# Side-chain changes in a minibinder against glyoxalase

The starting design was a 65-residue minibinder, modelled as two helices lying against a glyoxalase.

Target sequence: MPVEKSALDSTDLDALQVAAKAAAEDVIRSHGWKGMVEDADLLGTDERYLVLADPVVVLSMIEEVRNLRQMLQQPRVPDGFALVPKSMLLSKDVIGVINFHCGDTDQEEGGQFGQYTDGRLWVGYVLDDDGNKVHGLHIATDEYPEEGSTTLIEFPAPGTQPEPEECGACGGCTKGCQLDKDSPAAQL

Starting binder sequence: SNELMELQIMYAEAVKRLREVRSLGDYVGAKGSSSEIYNAVKKELNEQREYVKALREAIEELEAQ

Modelled complex:
């Protein structure tokens, strides 16, 4: 619910549409909407408002609002793709985790070891040990990603950009930090 | 059936153990360990993966009946 937000919620629009349609179709109106408003002997400001708030205009506005809302609800991501942060840091610890699952092959014989050289990166949700959903970049080395996946990078809440992780290059930035303006992503 | 319910309980417990062993592997990967511990954890993780896979396949077979 946006800020107070919903002068235009769906039930309000339905009620307004029904009323406006009835007003637009009223056949007993011999002078049209404008004529009826002008005949009511209202204050000038009220008359000016009501003449402009013609039921046909209101119906057009409602249709436009609904069309715009439908456009905003459409996914902007093609099938088979997902939105991810533009930049993601692979920490040294995460690199070690990838190497554990994918890079080092146990060379002992035995047939009980999976020798995995391939890992599948995927984006989505897994459950952590507490049953909470974790959204992020995960790696799987078997056919059942939900049960066997490790989270490499947890993403922030949808719709926010991750903050850059800085700044160590200047030893505490005794001067206005140029790195914020000259980040590696800005220099690409 | 009772067989299916028993397998589903075993599966849930096996997945919990798989997550525990995987967490240990993640720790060992991130922080390092002796070669002996590293390989032992990989072996245990692979064994748990095979066990969970076998339980899932058994459940799927019963559900197809």

All structures and effects on binding described here came from computation, not experiment. Residues numbered up to 65 belong to the binder, and higher numbers to the target.

On the binder's first helix, Y11, V15 and L18 lay against E147, R22 and D26 met S149, T150 and H101, and K31 paired with D93. On the second, Y38 and K42 rested on F100, while R49, K53 and R56 followed the acidic stretch from T141 to E147. Each variant was compared with its parent, the best design up to that point.

## L45E, R56H and E57Q

L45 had grazed F100 and H101, R56 had packed on Y144 and paired with E147, and E57 had brushed Y144. The calculation disfavored the three changes together. H56 hydrogen-bonded to Y144, but the salt bridge disappeared and the binder shifted. Adding a carboxylate at position 45, beside the F100 ring, may have been costly.

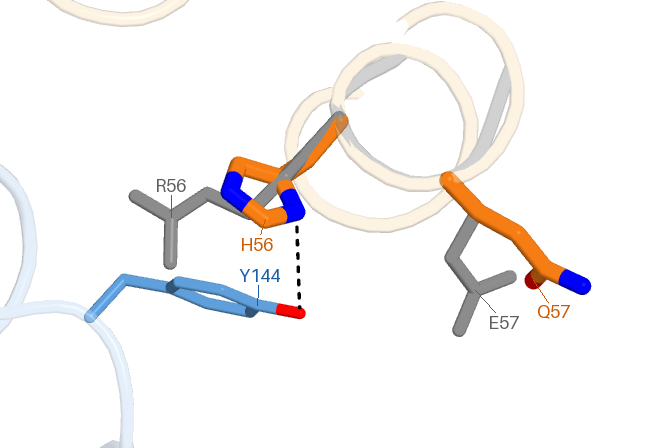
R56H and E57Q near target Y144, with the parent overlaid on the new pose (old side chains gray, new ones orange, target residues blue). Only one of the repeated predictions is pictured each time, with dashes for its possible hydrogen bonds; the text goes by what most predictions agree on, which may be fewer bonds.

## E6I, V21I and G29A

E6 and V21 had no lasting target contact, and G29 lay lightly against G96, V97 and F100. This variant was expected to reduce affinity sharply. Neither isoleucine engaged the target, while A29 packed on V97 and F100. Its methyl group might have crowded a close approach between helices, although no change was tested separately here.

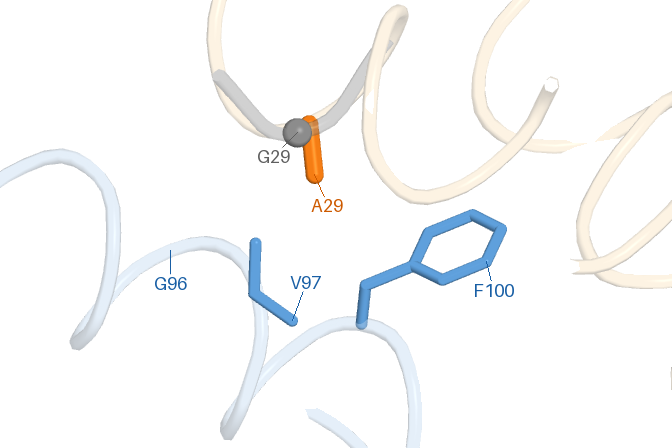
G29A beside target G96, V97 and F100, with the parent overlaid on the new pose.

## V52K

V52 had made no persistent contact with the target. Lysine here was expected to enhance affinity, and this variant became the parent. K52 formed a salt bridge with E146, and the binder shifted so that R19 reached the E146 backbone. A long, positive side chain probably suited this cluster of carboxylates, which valine could neither reach nor complement.

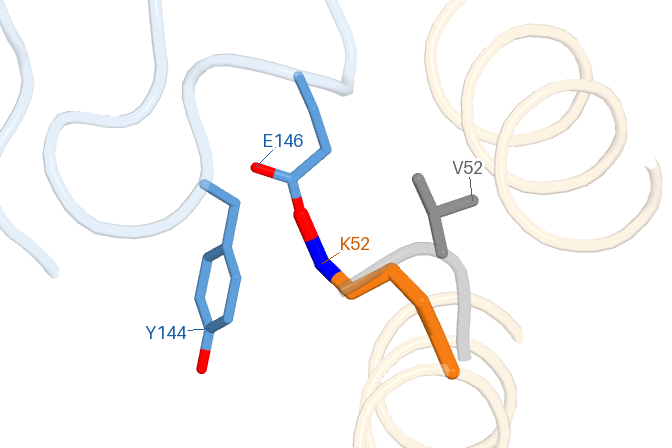
V52K near target Y144 and E146.

## L45F

In the new parent, L45 only skimmed F100 and E147. Phenylalanine was strongly disfavored by the calculation. The variant could not be placed on the target with confidence, so no contacts were available to explain the loss.

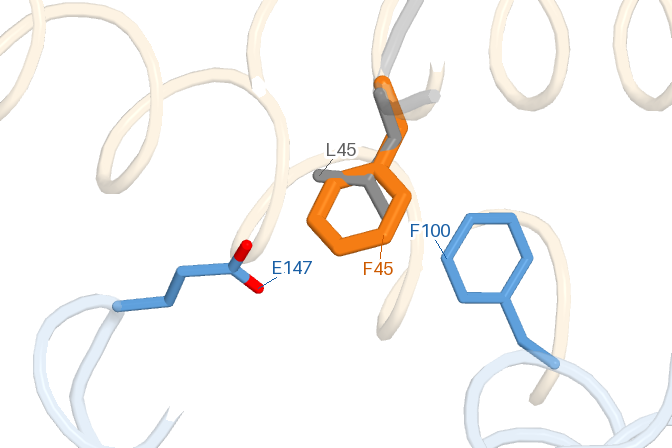
L45F near target F100 and E147, with the variant overlaid on the parent's pose.

## L18F, N39Q and L45F

Here L45F was combined with changes at L18, which had packed on E147, and N39, which had no regular partner. The calculation favored the combination, and all three changes were carried forward. In a shifted pose, F18 lay on G148, F45 packed on F100 and Q39 brushed Q107, while Y11 and V15 engaged E147. Glycine leaves room for a ring to lie close to the backbone, and F18 may thereby have supported a pose that accommodated F45. Evidently the effect of L45F depended on its companions.

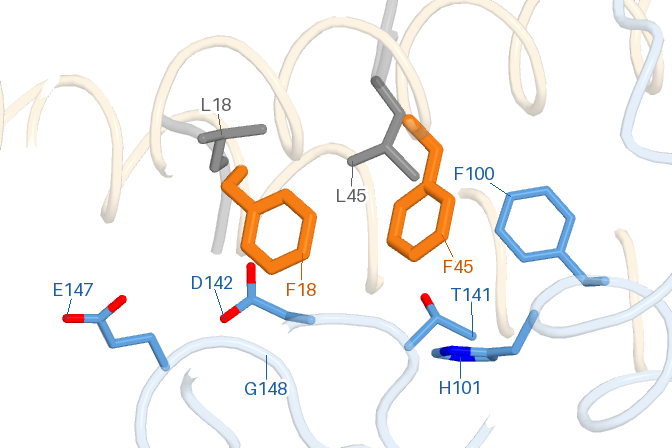
L18F and L45F among target F100, H101, T141, D142, E147 and G148.

## R22E, D26F and K42N

R22 had packed on H101, G148 and S149 and bonded to the S149 backbone. D26 had hydrogen-bonded to H101 and T150, and K42 to the backbone of F100 and H101. A large reduction in affinity was expected from replacing all three. No reliable binding mode emerged, plausibly because a central polar network had been dismantled and a positive charge reversed against an acidic target.

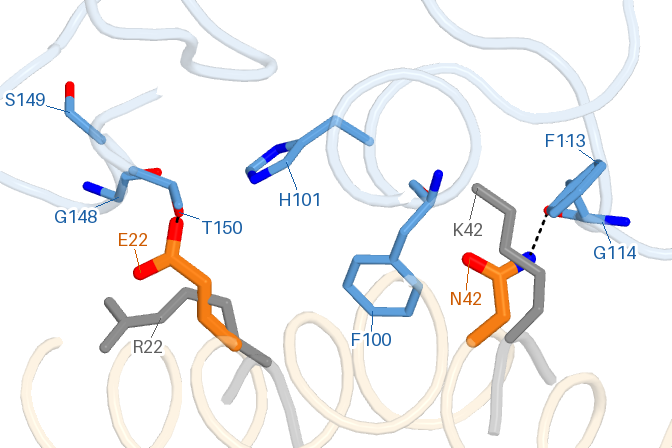
K42N and R22E near target F100, H101, G148, S149 and T150.

## R19H, A30R and R56M

R19 had bonded to the E147 backbone, A30 had rested on D93, and R56 had engaged Y144 and E147. The calculation heavily disfavored this set. H19 kept the backbone bond and M56 stayed on Y144, but without a salt bridge. R30 spread over D93 and V97, and K31 lost its pairing with D93, suggesting that the bulkier neighbor had interfered.

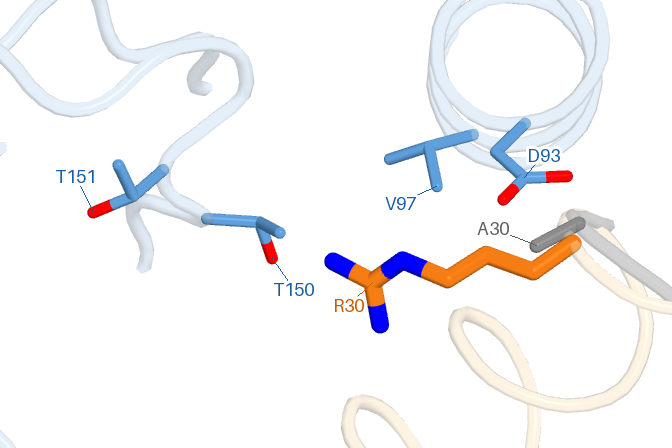
A30R near target D93, V97, T150 and T151.

## Q39N

Q39, in marginal contact with Q107, was returned to asparagine. Predicted affinity was essentially unchanged, and the parent was retained. N39 packed on D106 instead. Either amide seemed adequate, which pointed to the two phenylalanines as the likelier source of the earlier gain.

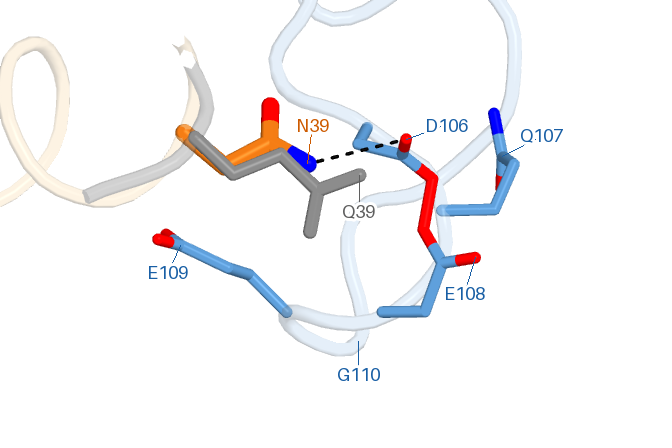
Q39N beside target D106, Q107, E108, E109 and G110.

## R22S, G25V and Y38V

R22 had spanned H101, G148 and S149, G25 had barely met F100, and Y38 had packed on F100 while hydrogen-bonding to N99. These changes were expected to reduce affinity greatly. S22 lost touch with the target, V25 pressed on V97 and F100, and V38 met F100 and F113 without the hydrogen bond. The binder shifted, and Y11, V15 and R19 lost contacts with E147. The new hydrophobic packing apparently could not replace the longer, hydrogen-bonding side chains.

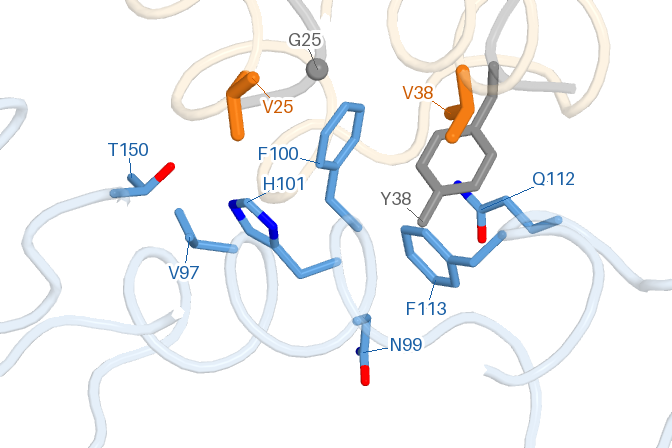
Y38V and G25V near target V97, N99, F100, H101 and F113.

## R19Y, G29S and N46L

R19 had bonded to the E147 backbone, G29 had sat close to G96, V97 and F100, and N46 had lacked a stable partner. The variant was strongly disfavored by the calculation. Y19 packed on E147 without the bond, and L46 made no lasting contact. S29 met F100 while V28 lost it, as though the added side chain held the helices apart.

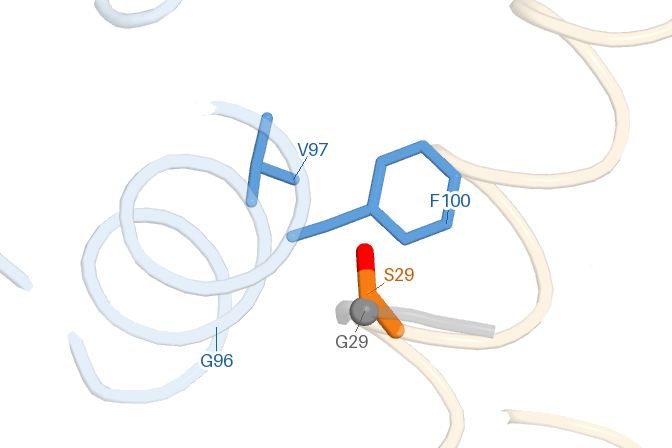
G29S beside target G96, V97 and F100.

## G29A, N46D and R49A

Alongside the closely set G29 and the unengaged N46, this variant changed R49, which had bonded to T141 and packed on T141 and D142. Affinity was expected to fall steeply. A49 no longer reached the target, D46 barely met Q115, and V28 again left F100 as A29 contacted it. Losing a positive charge and adding a negative one probably suited the acidic surface poorly.

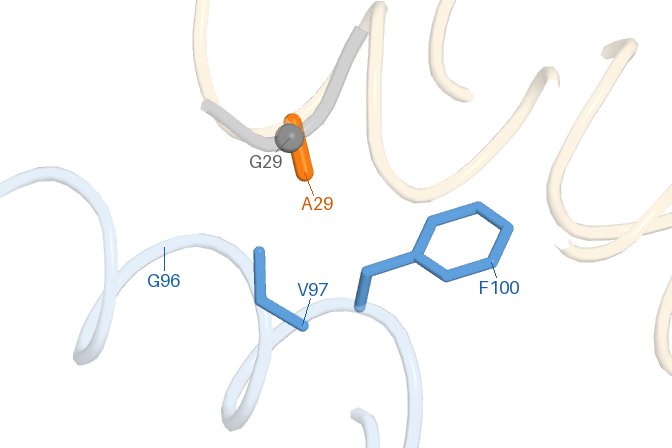
G29A near target G96, V97 and F100, with the parent overlaid on the new pose.

## R22P

R22, with its contacts to H101, G148 and S149, was replaced by proline alone. The calculation disfavored this by a wide margin. No dependable pose was found. Proline both removed the arginine's interactions and was likely to distort the helix, so the two costs could not be separated.

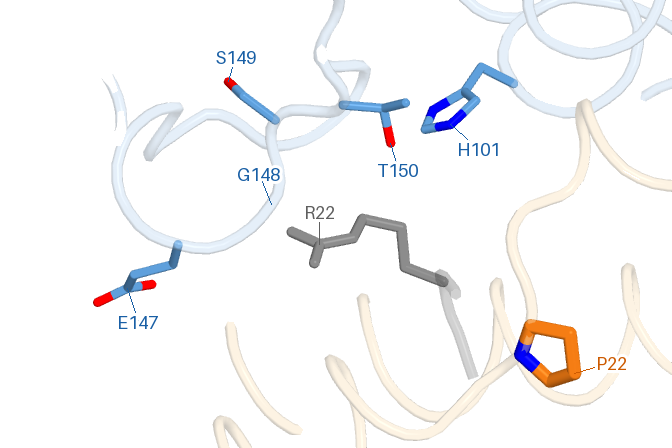
R22P near target H101, G148, S149 and T150, with the variant overlaid on the parent's pose.

## F18L, F45Y and R49M

F18 had covered G148, F45 had packed on F100, and R49 had bonded to T141. Together, the changes were expected to reduce affinity. L18 merely grazed D142, and M49 packed on D142 without a charge to complement it. Y45 kept F100 and took over the hydrogen bond to T141, but this apparently did not offset the losses, which included the backbone bonds made by R19 and R22.

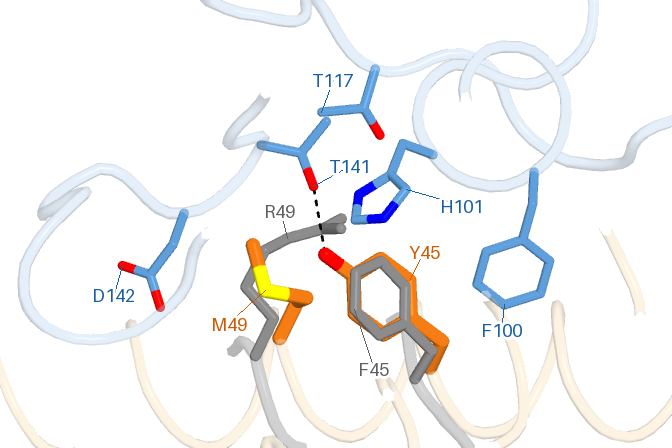
R49M and F45Y near target F100, H101, T117, T141 and D142.

## R56E

R56 had lain on Y144 and formed a salt bridge with E147. Reversing its charge was disfavored by the calculation. E56 still packed on Y144, but the salt bridge was gone, and Y11 and R19 also lost contacts with E147. Repulsion from the nearby target glutamates was a likely cause.

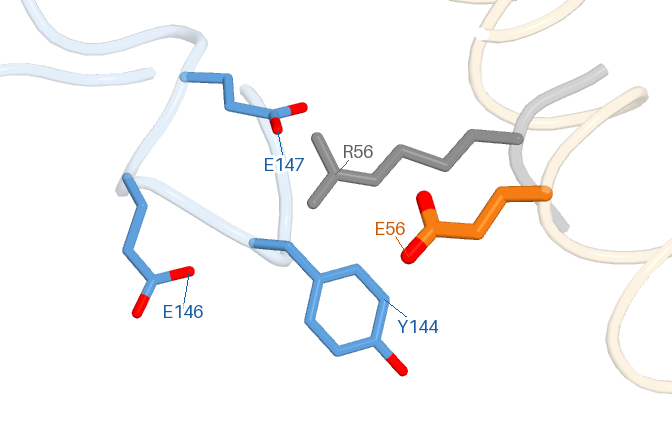
R56E near target Y144, E146 and E147.

## R56H

The same arginine, with its contacts to Y144 and E147, was changed to histidine. The calculation showed no clear preference, and the parent stayed. H56 retained the Y144 packing without the salt bridge. That bridge therefore seemed dispensable in this parent, and the cost of glutamate more probably arose from its negative charge.

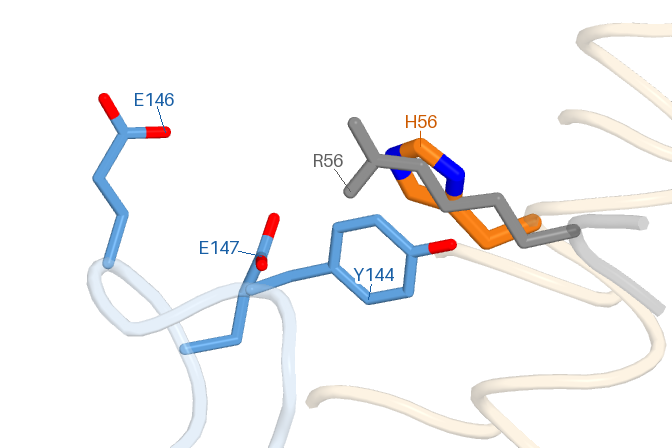
R56H near target Y144, E146 and E147.

## N46T

N46 had held no sustained contact with the target. Threonine was expected to reduce affinity substantially. T46 also found no partner, yet F45 gained contact with T141, and Y11, V15 and R19 lost contacts with E147. The local contacts did not explain the result, although a β-branched residue might have perturbed the helix.

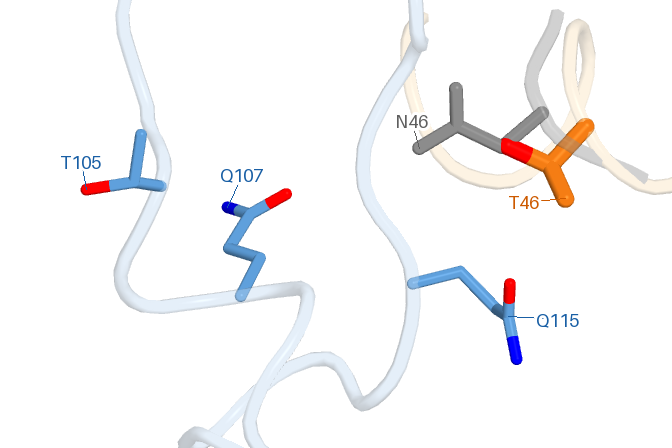
N46T near target T105, Q107 and Q115.

## G29A

G29, lightly touching G96, V97 and F100, was changed to alanine with no accompanying changes. The calculation disfavored it. A29 packed on G96 and F100, but V28 lost F100, Y11 lost its packing on E147, and the R56 salt bridge broke. Even a methyl group appeared to disturb the fit, consistent with every earlier variant at this position.

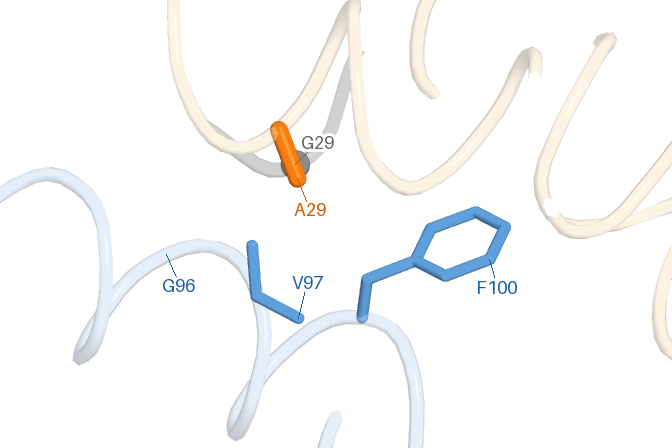
G29A against target G96, V97 and F100.

## The resulting design

The best design carried L18F, N39Q, L45F and V52K. It had a confidently modelled interface and was expected to enhance affinity greatly relative to the start.

Final binder sequence: SNELMELQIMYAEAVKRFREVRSLGDYVGAKGSSSEIYQAVKKEFNEQREYKKALREAIEELEAQ

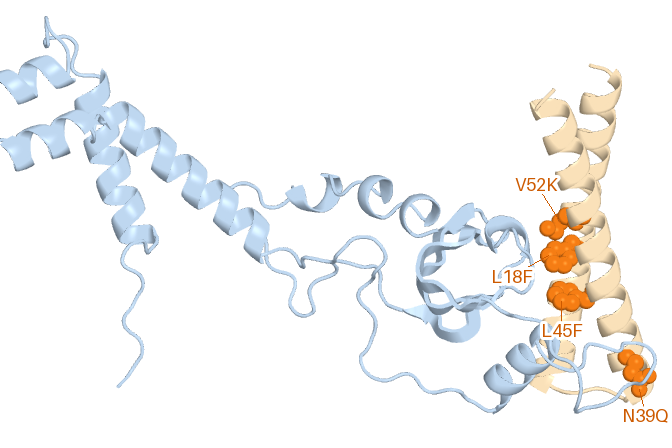
The final complex, with the target pale blue, the binder pale orange and side chains differing from the start as orange spheres.

## What this target wants from a binder

The predictions favored positive side chains along the acidic stretch from D142 to E147. Lysine at 52 gave the clearest single gain and ultimately paired with D142 and E147, beside R49 on T141 and D142. Position 56 accepted arginine or histidine against Y144, and position 39 either amide.

Around F100, the favored design placed V28, Y38, V41, K42 and F45. Phenylalanine at 45 was favored only in company, when F18 lay over G148. R22, D26 and K42 formed the central hydrogen bonds, with R19 and K31 holding E147 and D93, although most of these were changed only in groups.

The calculations argued against a negative charge at 56, proline at 22 and anything larger than glycine at 29. Every variant replacing R22, R49 or N46 was disfavored, even though N46 had no lasting target contact. Added contacts alone did not ensure higher predicted affinity, and often came at the expense of contacts elsewhere.